The target is a bacterial inosose dehydratase.

Target sequence: MTLCVKAHVGAAIWNTPTTLKVMEAVTSPAFGIDMDPSHIYRGGENPVEALAAVVHRVKHVHIRDCKGRQMNPGKPEMQANGRGDIDLLGYVRVLHENGYTGPLDLEVIGAKEYSVVQCAVIAAESRGHMQACLQACGAR

Starting minibinder: MTPAERLERARERAYREMRALQRRLARLFGSDDVAQISAYVYDDEGNFVAELELDDDSLHFRLDL

Here is the predicted structure of the unmutated complex.
């Protein structure tokens, strides 16, 4: 079992310095970092640079996009990978170059009342974008 | 023990450990709202079994890339 902490915009652990403080405090090999570039971006940091600083402890990735740096990531369809401002190609390049082989999970907020078809469209668009990014890096 | 009973025990352990980590980090940072905490459960062969999260109301989709 691996326990992960994911930095979350608006929480006490929300950026690179606070993530590093957790990593110093929790040294167990069963502990890791879960990275979500949307939370890092909306918190005011560059997600690619933030990832590079902690990638040696990353065990899981939640991956999604967002447009702008608001607390709220916008409507579900605007969270799809490729719809926002985040350098997702650069992000997955850092993962690939550092040997990350863990999962990539899409996390979408606000889709509770969306139909299965609407959710499937968002997921398929997001997957297709990330597959293209991985191909561009030579990771596919 | 059945495979279902092993899974249920692993889930109970995972939630207990996530809550303990949350409390530890809450003391360290002086805040109850510390982060998102998750547990990833693997079997003895290293296969992924489950993802568990505290206080999660979002849609998660494994991109399988």

All structures and binding effects described here are predicted by computer, and none is an experimental result.

## Proline at 32

The binder's Asp32 sits in a loop, with no lasting hold on the target. What does D32P do? The mutant ranks about level with the starting design, which remains the baseline. Proline makes no steady contact either, which probably explains the tie.

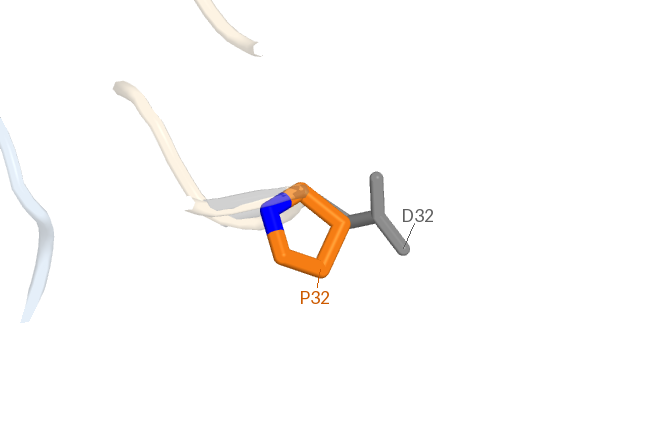
D32P, with the old side chain gray and the new one orange; target residues, blue in these close-ups, are too distant to appear. Here and below, any dashes link polar atoms that lie close in one sampled model; some don't hold up in repeat predictions, and the text doesn't count them.

## Proline at 59

The binder's loop residue Leu59 touches target Cys119 and shares a backbone hydrogen bond with target Val108. How does L59P fare? It ranks higher and becomes the baseline. Pro59 keeps that bond and rests against target Ala111 and Lys112. Binder Ser58 loses a hydrogen bond, but binder Asp57 gains a salt bridge to Lys112. The rigid ring may hold the loop where those charges can pair.

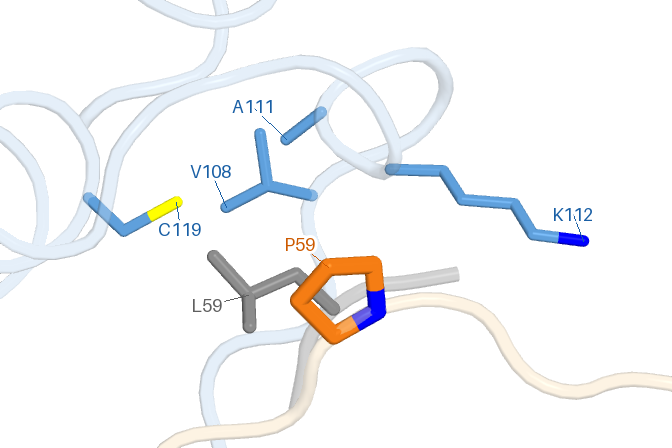
L59P beside target Val108, Ala111, Lys112 and Cys119.

## Helix, strand and loop

Binder Arg24 bonds to the backbone of target Ala25, and binder Phe29 lies against target Ala12, Ile13, Thr18, Lys21 and Val22. Binder Ala39 touches target Met1, while Pro59 sits as just described. What follows from R24F+F29V+A39Y+P59V? The mutant ranks far lower and cannot be placed reliably on the target. Shrinking the well-surrounded Phe29 is a plausible cause, though any of the changes could contribute.

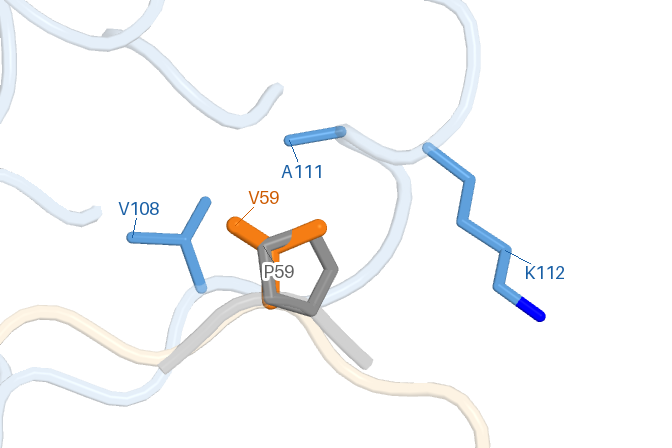
P59V with target Val108, Ala111 and Lys112.

## Along the helix

On the binder's helix, Arg13 grazes target Met1, Glu17 meets Met1 and Leu3, and Leu21 meets Leu3 and Phe31. On its first strand, Ile37 brushes target Cys4 and Val5. Where does R13I+E17M+L21Q+I37T land? Far below the baseline. Ile13 and Met17 both pack against the target, but Gln21 loses Leu3 and Thr37 loses Val5. Polar groups may be poorly suited to this greasy patch.

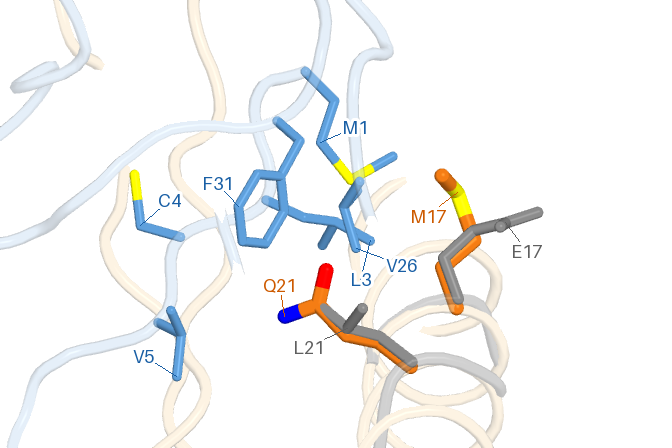
L21Q and E17M near target Met1, Leu3, Val5 and Phe31.

## Trading serine and aspartate

In the binder's loops, Ser31 skims target Ala12 and Asp56 lies near the like-charged target Glu107. What comes of S31D+D56S? The ranking drops sharply, and no dependable pose emerges. Removing a repulsion should help, so suspicion falls on the new charge at 31, but that change is not tested alone.

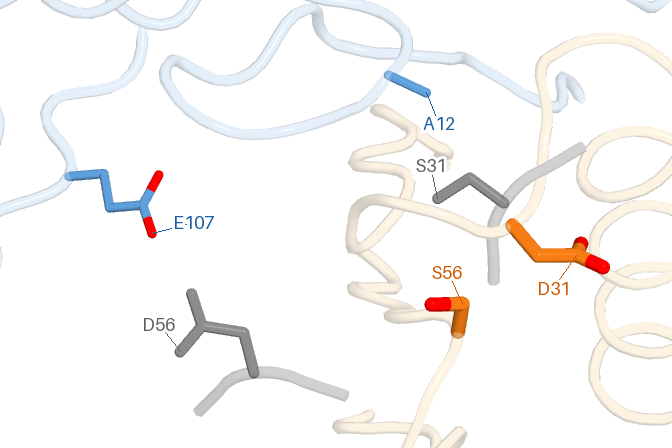
D56S and S31D overlaid on the baseline pose, with target Ala12 and Glu107.

## Positions 40 and 58

Tyr40, on the binder's first strand, pairs backbones with target Thr2, packs against Cys4 and His60, and hydrogen-bonds to Asp34 and His60. Binder Ser58 touches target Glu107. Does Y40F+S58I matter? The ranking scarcely moves, and the baseline stays. Phe40 keeps the packing and backbone bond, Ile58 reaches target Ile109, and Pro59 loses its bond to Val108. Tyrosine's hydroxyl looks dispensable, unless Ile58 compensates.

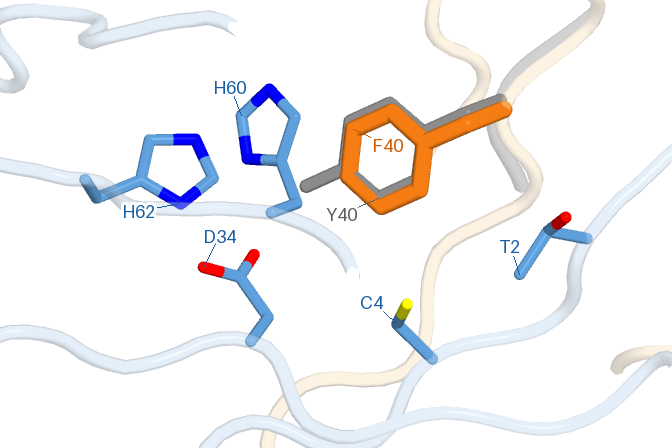
Y40F among target Thr2, Cys4, Asp34, His60 and His62.

## Tyrosine at 56

What if D56Y alone replaces the binder's acid near target Glu107? The mutant ranks about the same and is not kept. Tyr56 turns repulsion into a hydrogen bond, but binder Glu51, Pro59 and Leu63 each lose one, perhaps cancelling the gain.

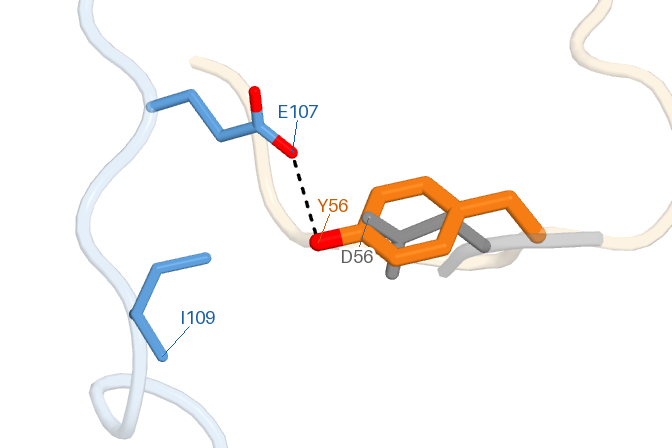
D56Y with target Glu107 and Ile109.

## Neighbouring strands

Binder Tyr40 still lies against target Cys4 and His60, while Glu53, on the binder's second strand, is near target Glu107. How does Y40L+E53W compare? It ranks higher, giving a new baseline. Leu40 preserves the packing and backbone bond, Trp53 grazes target His62, and binder Phe61 gains target Val108. Relief of the repulsion between glutamates may help, though the two changes cannot be separated.

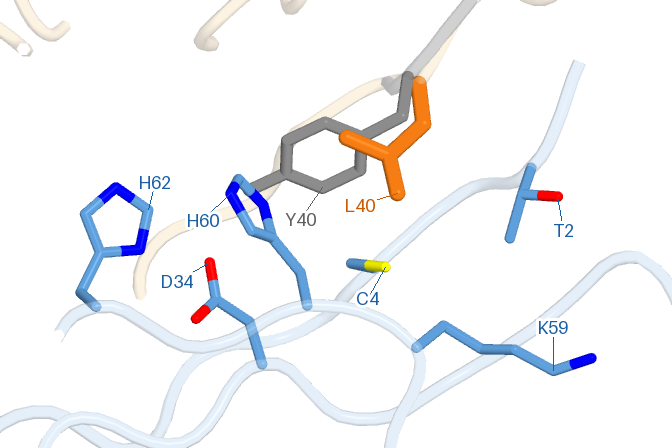
Y40L near target Thr2, Cys4, Asp34, Lys59 and His60.

## Serine and lysine

Binder Leu40 covers target Cys4 and His60. Arg62, on the binder's third strand, touches target Pro103 and forms a salt bridge with Asp105. And L40S+R62K? This mutant ranks lower. Ser40 retains only its backbone bond, Lys62 turns to target Glu107, and Asp57's salt bridge also disappears. Lost packing and lost charge pairs are both likely costs.

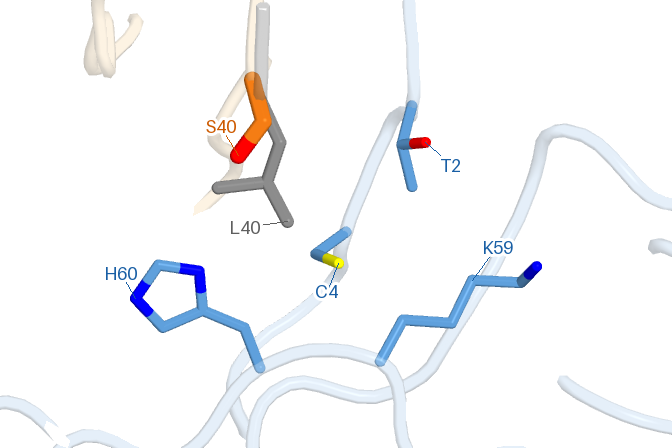
L40S with target Thr2, Cys4, Lys59 and His60.

## Redistributing bulk

Binder Arg24, Ser38 and Ala39 meet target Ala25, Cys4 and Met1, respectively. Phe61, on the binder's third strand, pairs backbones with target Leu106 and nestles among Leu106, Val108, Cys119 and Ala123. What about R24I+S38L+A39V+F61L? It falls below the baseline. Leu38 and Val39 add packing, but Ile24 loses hold and Leu61 drops the backbone bond, only skimming its pocket. Those losses probably outweigh the additions.

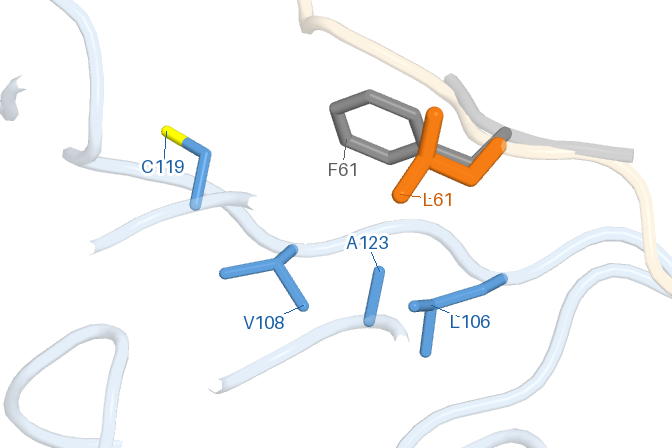
F61L beside target Leu106, Val108, Cys119 and Ala123.

## Glycine and proline

Ala35, in a binder loop, touches target Ile13, and Glu51, on the second strand, sits near the acidic target Asp105. Which way does A35G+E51P go? The mutant ranks higher and takes over as the baseline. Gly35 lightly brushes target Lys6, His8, Ala11 and Ile13, while Pro51 packs against target His60. Removing another like-charge pair could be the reason, as could glycine's freer backbone.

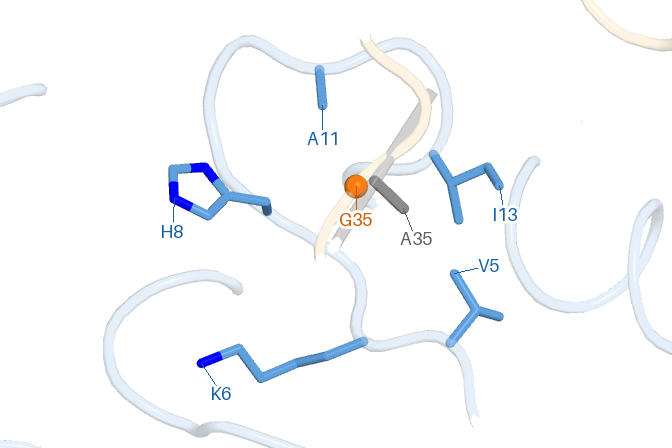
A35G near target Val5, Lys6, His8, Ala11 and Ile13.

## Around the edges

Binder Arg11 and Ala50 have no steady target partners, and Met18 just reaches target Leu3. Binder loop residue Asp33 touches target Ala11 and pairs backbones with Ala12. What does R11F+M18S+D33R+A50D bring? It ranks higher, and all these changes enter the baseline. Arg33 adds target Gly10, while binder Ile37 and Tyr42 gain target Val5 and Met1. The other changed positions remain largely uninvolved, so the contacts explain the gain only partly.

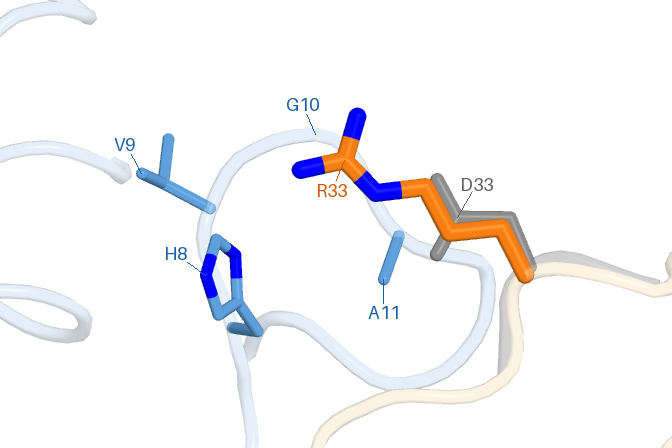
D33R along target His8, Val9, Gly10 and Ala11.

## Tryptophan and the strands

Binder Phe29 fills its site by target Ile13 and Val22. Binder Gln36 hydrogen-bonds to target Lys6, Ile37 touches target Val5, and binder His60 bonds to target His62. How does F29W+Q36E+I37V+H60T rank? Far lower, with no trustworthy placement. Both smaller and larger residues at 29 now accompany that result, suggesting a snug site, although other changes came along each time.

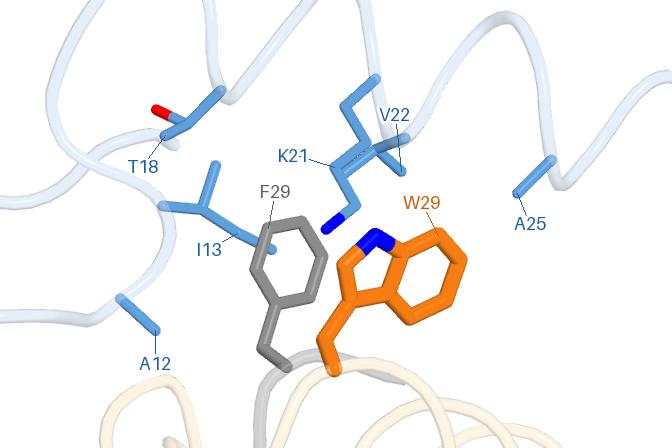
F29W overlaid on the baseline pose, with target Ala12, Ile13, Thr18, Lys21 and Val22.

## Positions 59 and 61

Binder Pro59 rests on target Ala111 and Lys112, and Phe61 occupies the pocket by target Leu106. What happens with P59E+F61I? The ranking is essentially unchanged, as is the baseline. Glu59 makes only glancing contacts, and Ile61 keeps the backbone bond to Leu106 and packing against Ala123. The contacts do not explain the tie, but neither ring appears indispensable.

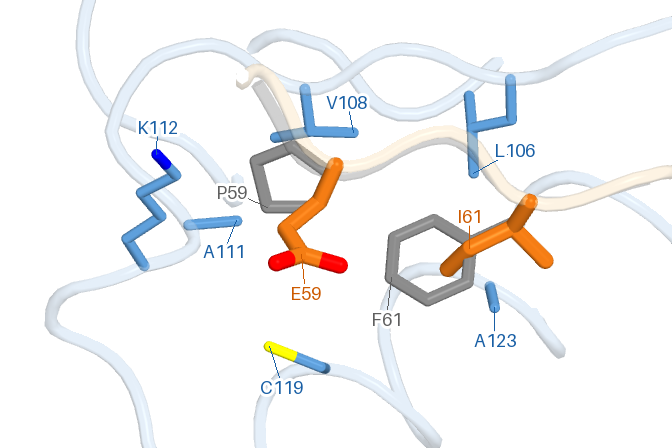
F61I and P59E with target Leu106, Val108, Lys112 and Ala123.

## Tyrosine at 57

The binder's Asp57 forms a salt bridge with target Lys112. What is the effect of D57Y? It ranks far lower. Tyr57 finds no stable partner, and neighbouring Ser58 loses its hydrogen bond to target Glu107. This single change suggests that the aspartate anchors the loop.

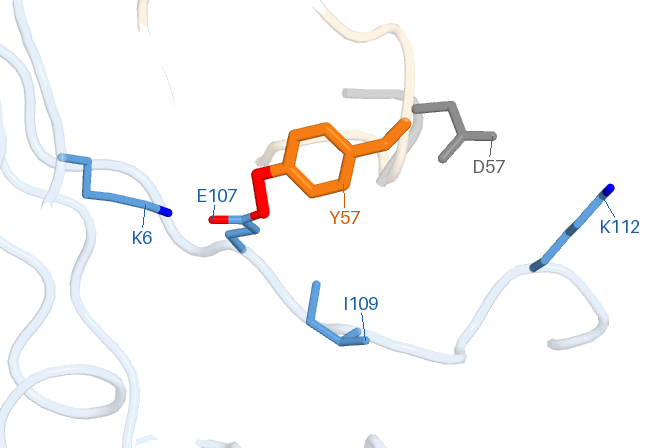
D57Y near target Lys6, Glu107, Ile109 and Lys112.

## Two basic residues

Ala14, on the binder's helix, brushes target Met1 and Leu3. Binder Gln36 holds target Lys6 through both backbone and side chain. How does A14R+Q36K do? It ranks well below the baseline, a large drop. Arg14 packs against Met1, while Lys36 reaches target His8 but loses the side-chain bond to Lys6. Lysine beside lysine may repel, and Arg14 may crowd binder Glu17, which loses target Leu3.

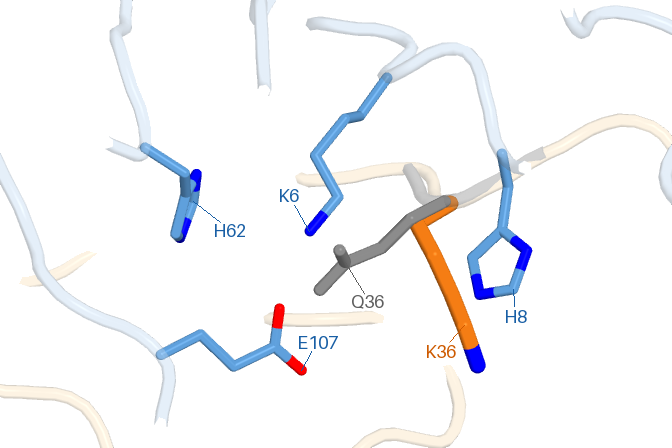
Q36K with target Lys6, His8, His62 and Glu107.

## Positions 34 and 42

Binder loop residue Val34 pairs backbones with target Ile13, and Tyr42, on the first strand, touches target Met1. What results from V34A+Y42F? The mutant ranks far lower, and the pose shifts. Ala34 loses contact, while Phe42 takes up Leu40's former partners, target Thr2, Cys4 and His60. The strand seems to slip out of register, though which change triggers this is unclear.

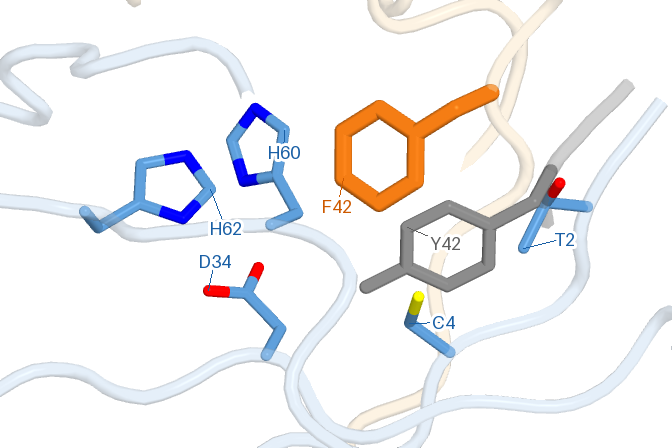
Y42F with the old binder overlaid on the new pose, near target Thr2, Cys4, Asp34 and His60.

## What the target favors

The best design carries R11F+M18S+D33R+A35G+Y40L+A50D+E51P+E53W+L59P. It ranks far higher than the start, with a confidently predicted interface.

Final sequence: MTPAERLERAFERAYRESRALQRRLARLFGSDRVGQISALVYDDEGNFVDPLWLDDDSPHFRLDL

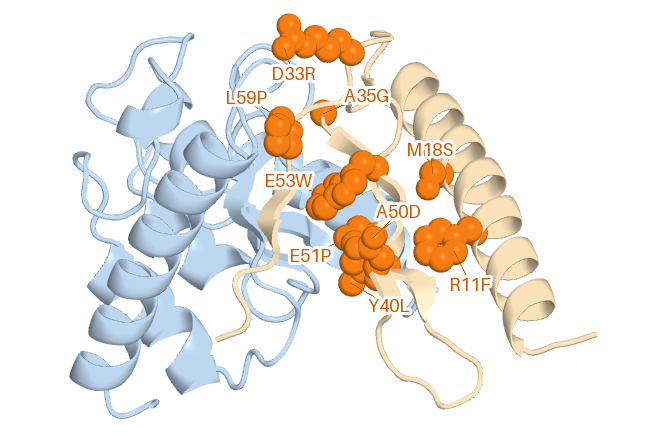
The final complex, with the target pale blue, the binder pale orange and changed side chains as orange spheres.

The predictions favor preserving backbone pairing: binder positions 33 and 34 with target Ala12 and Ile13, positions 36, 38 and 40 with Lys6, Cys4 and Thr2, and positions 59, 61 and 63 with Val108, Leu106 and Leu104.

They also favor hydrophobic side chains at binder positions 21, 29, 37, 40 and 61, with phenylalanine the safest choice at 29. Proline helps at 59, and Asp57 facing target Lys112 has the clearest support among charged residues. Binder Gln36 and Arg62 look worth keeping, as do uncharged residues at 51 and 53 near target Asp105 and Glu107, although that evidence comes from combined changes.

On the same tentative basis, the predictions disfavor polar residues at binder positions 21 and 37, serine at 40, a charge at 31 or 36, and changes that shift the first strand's register.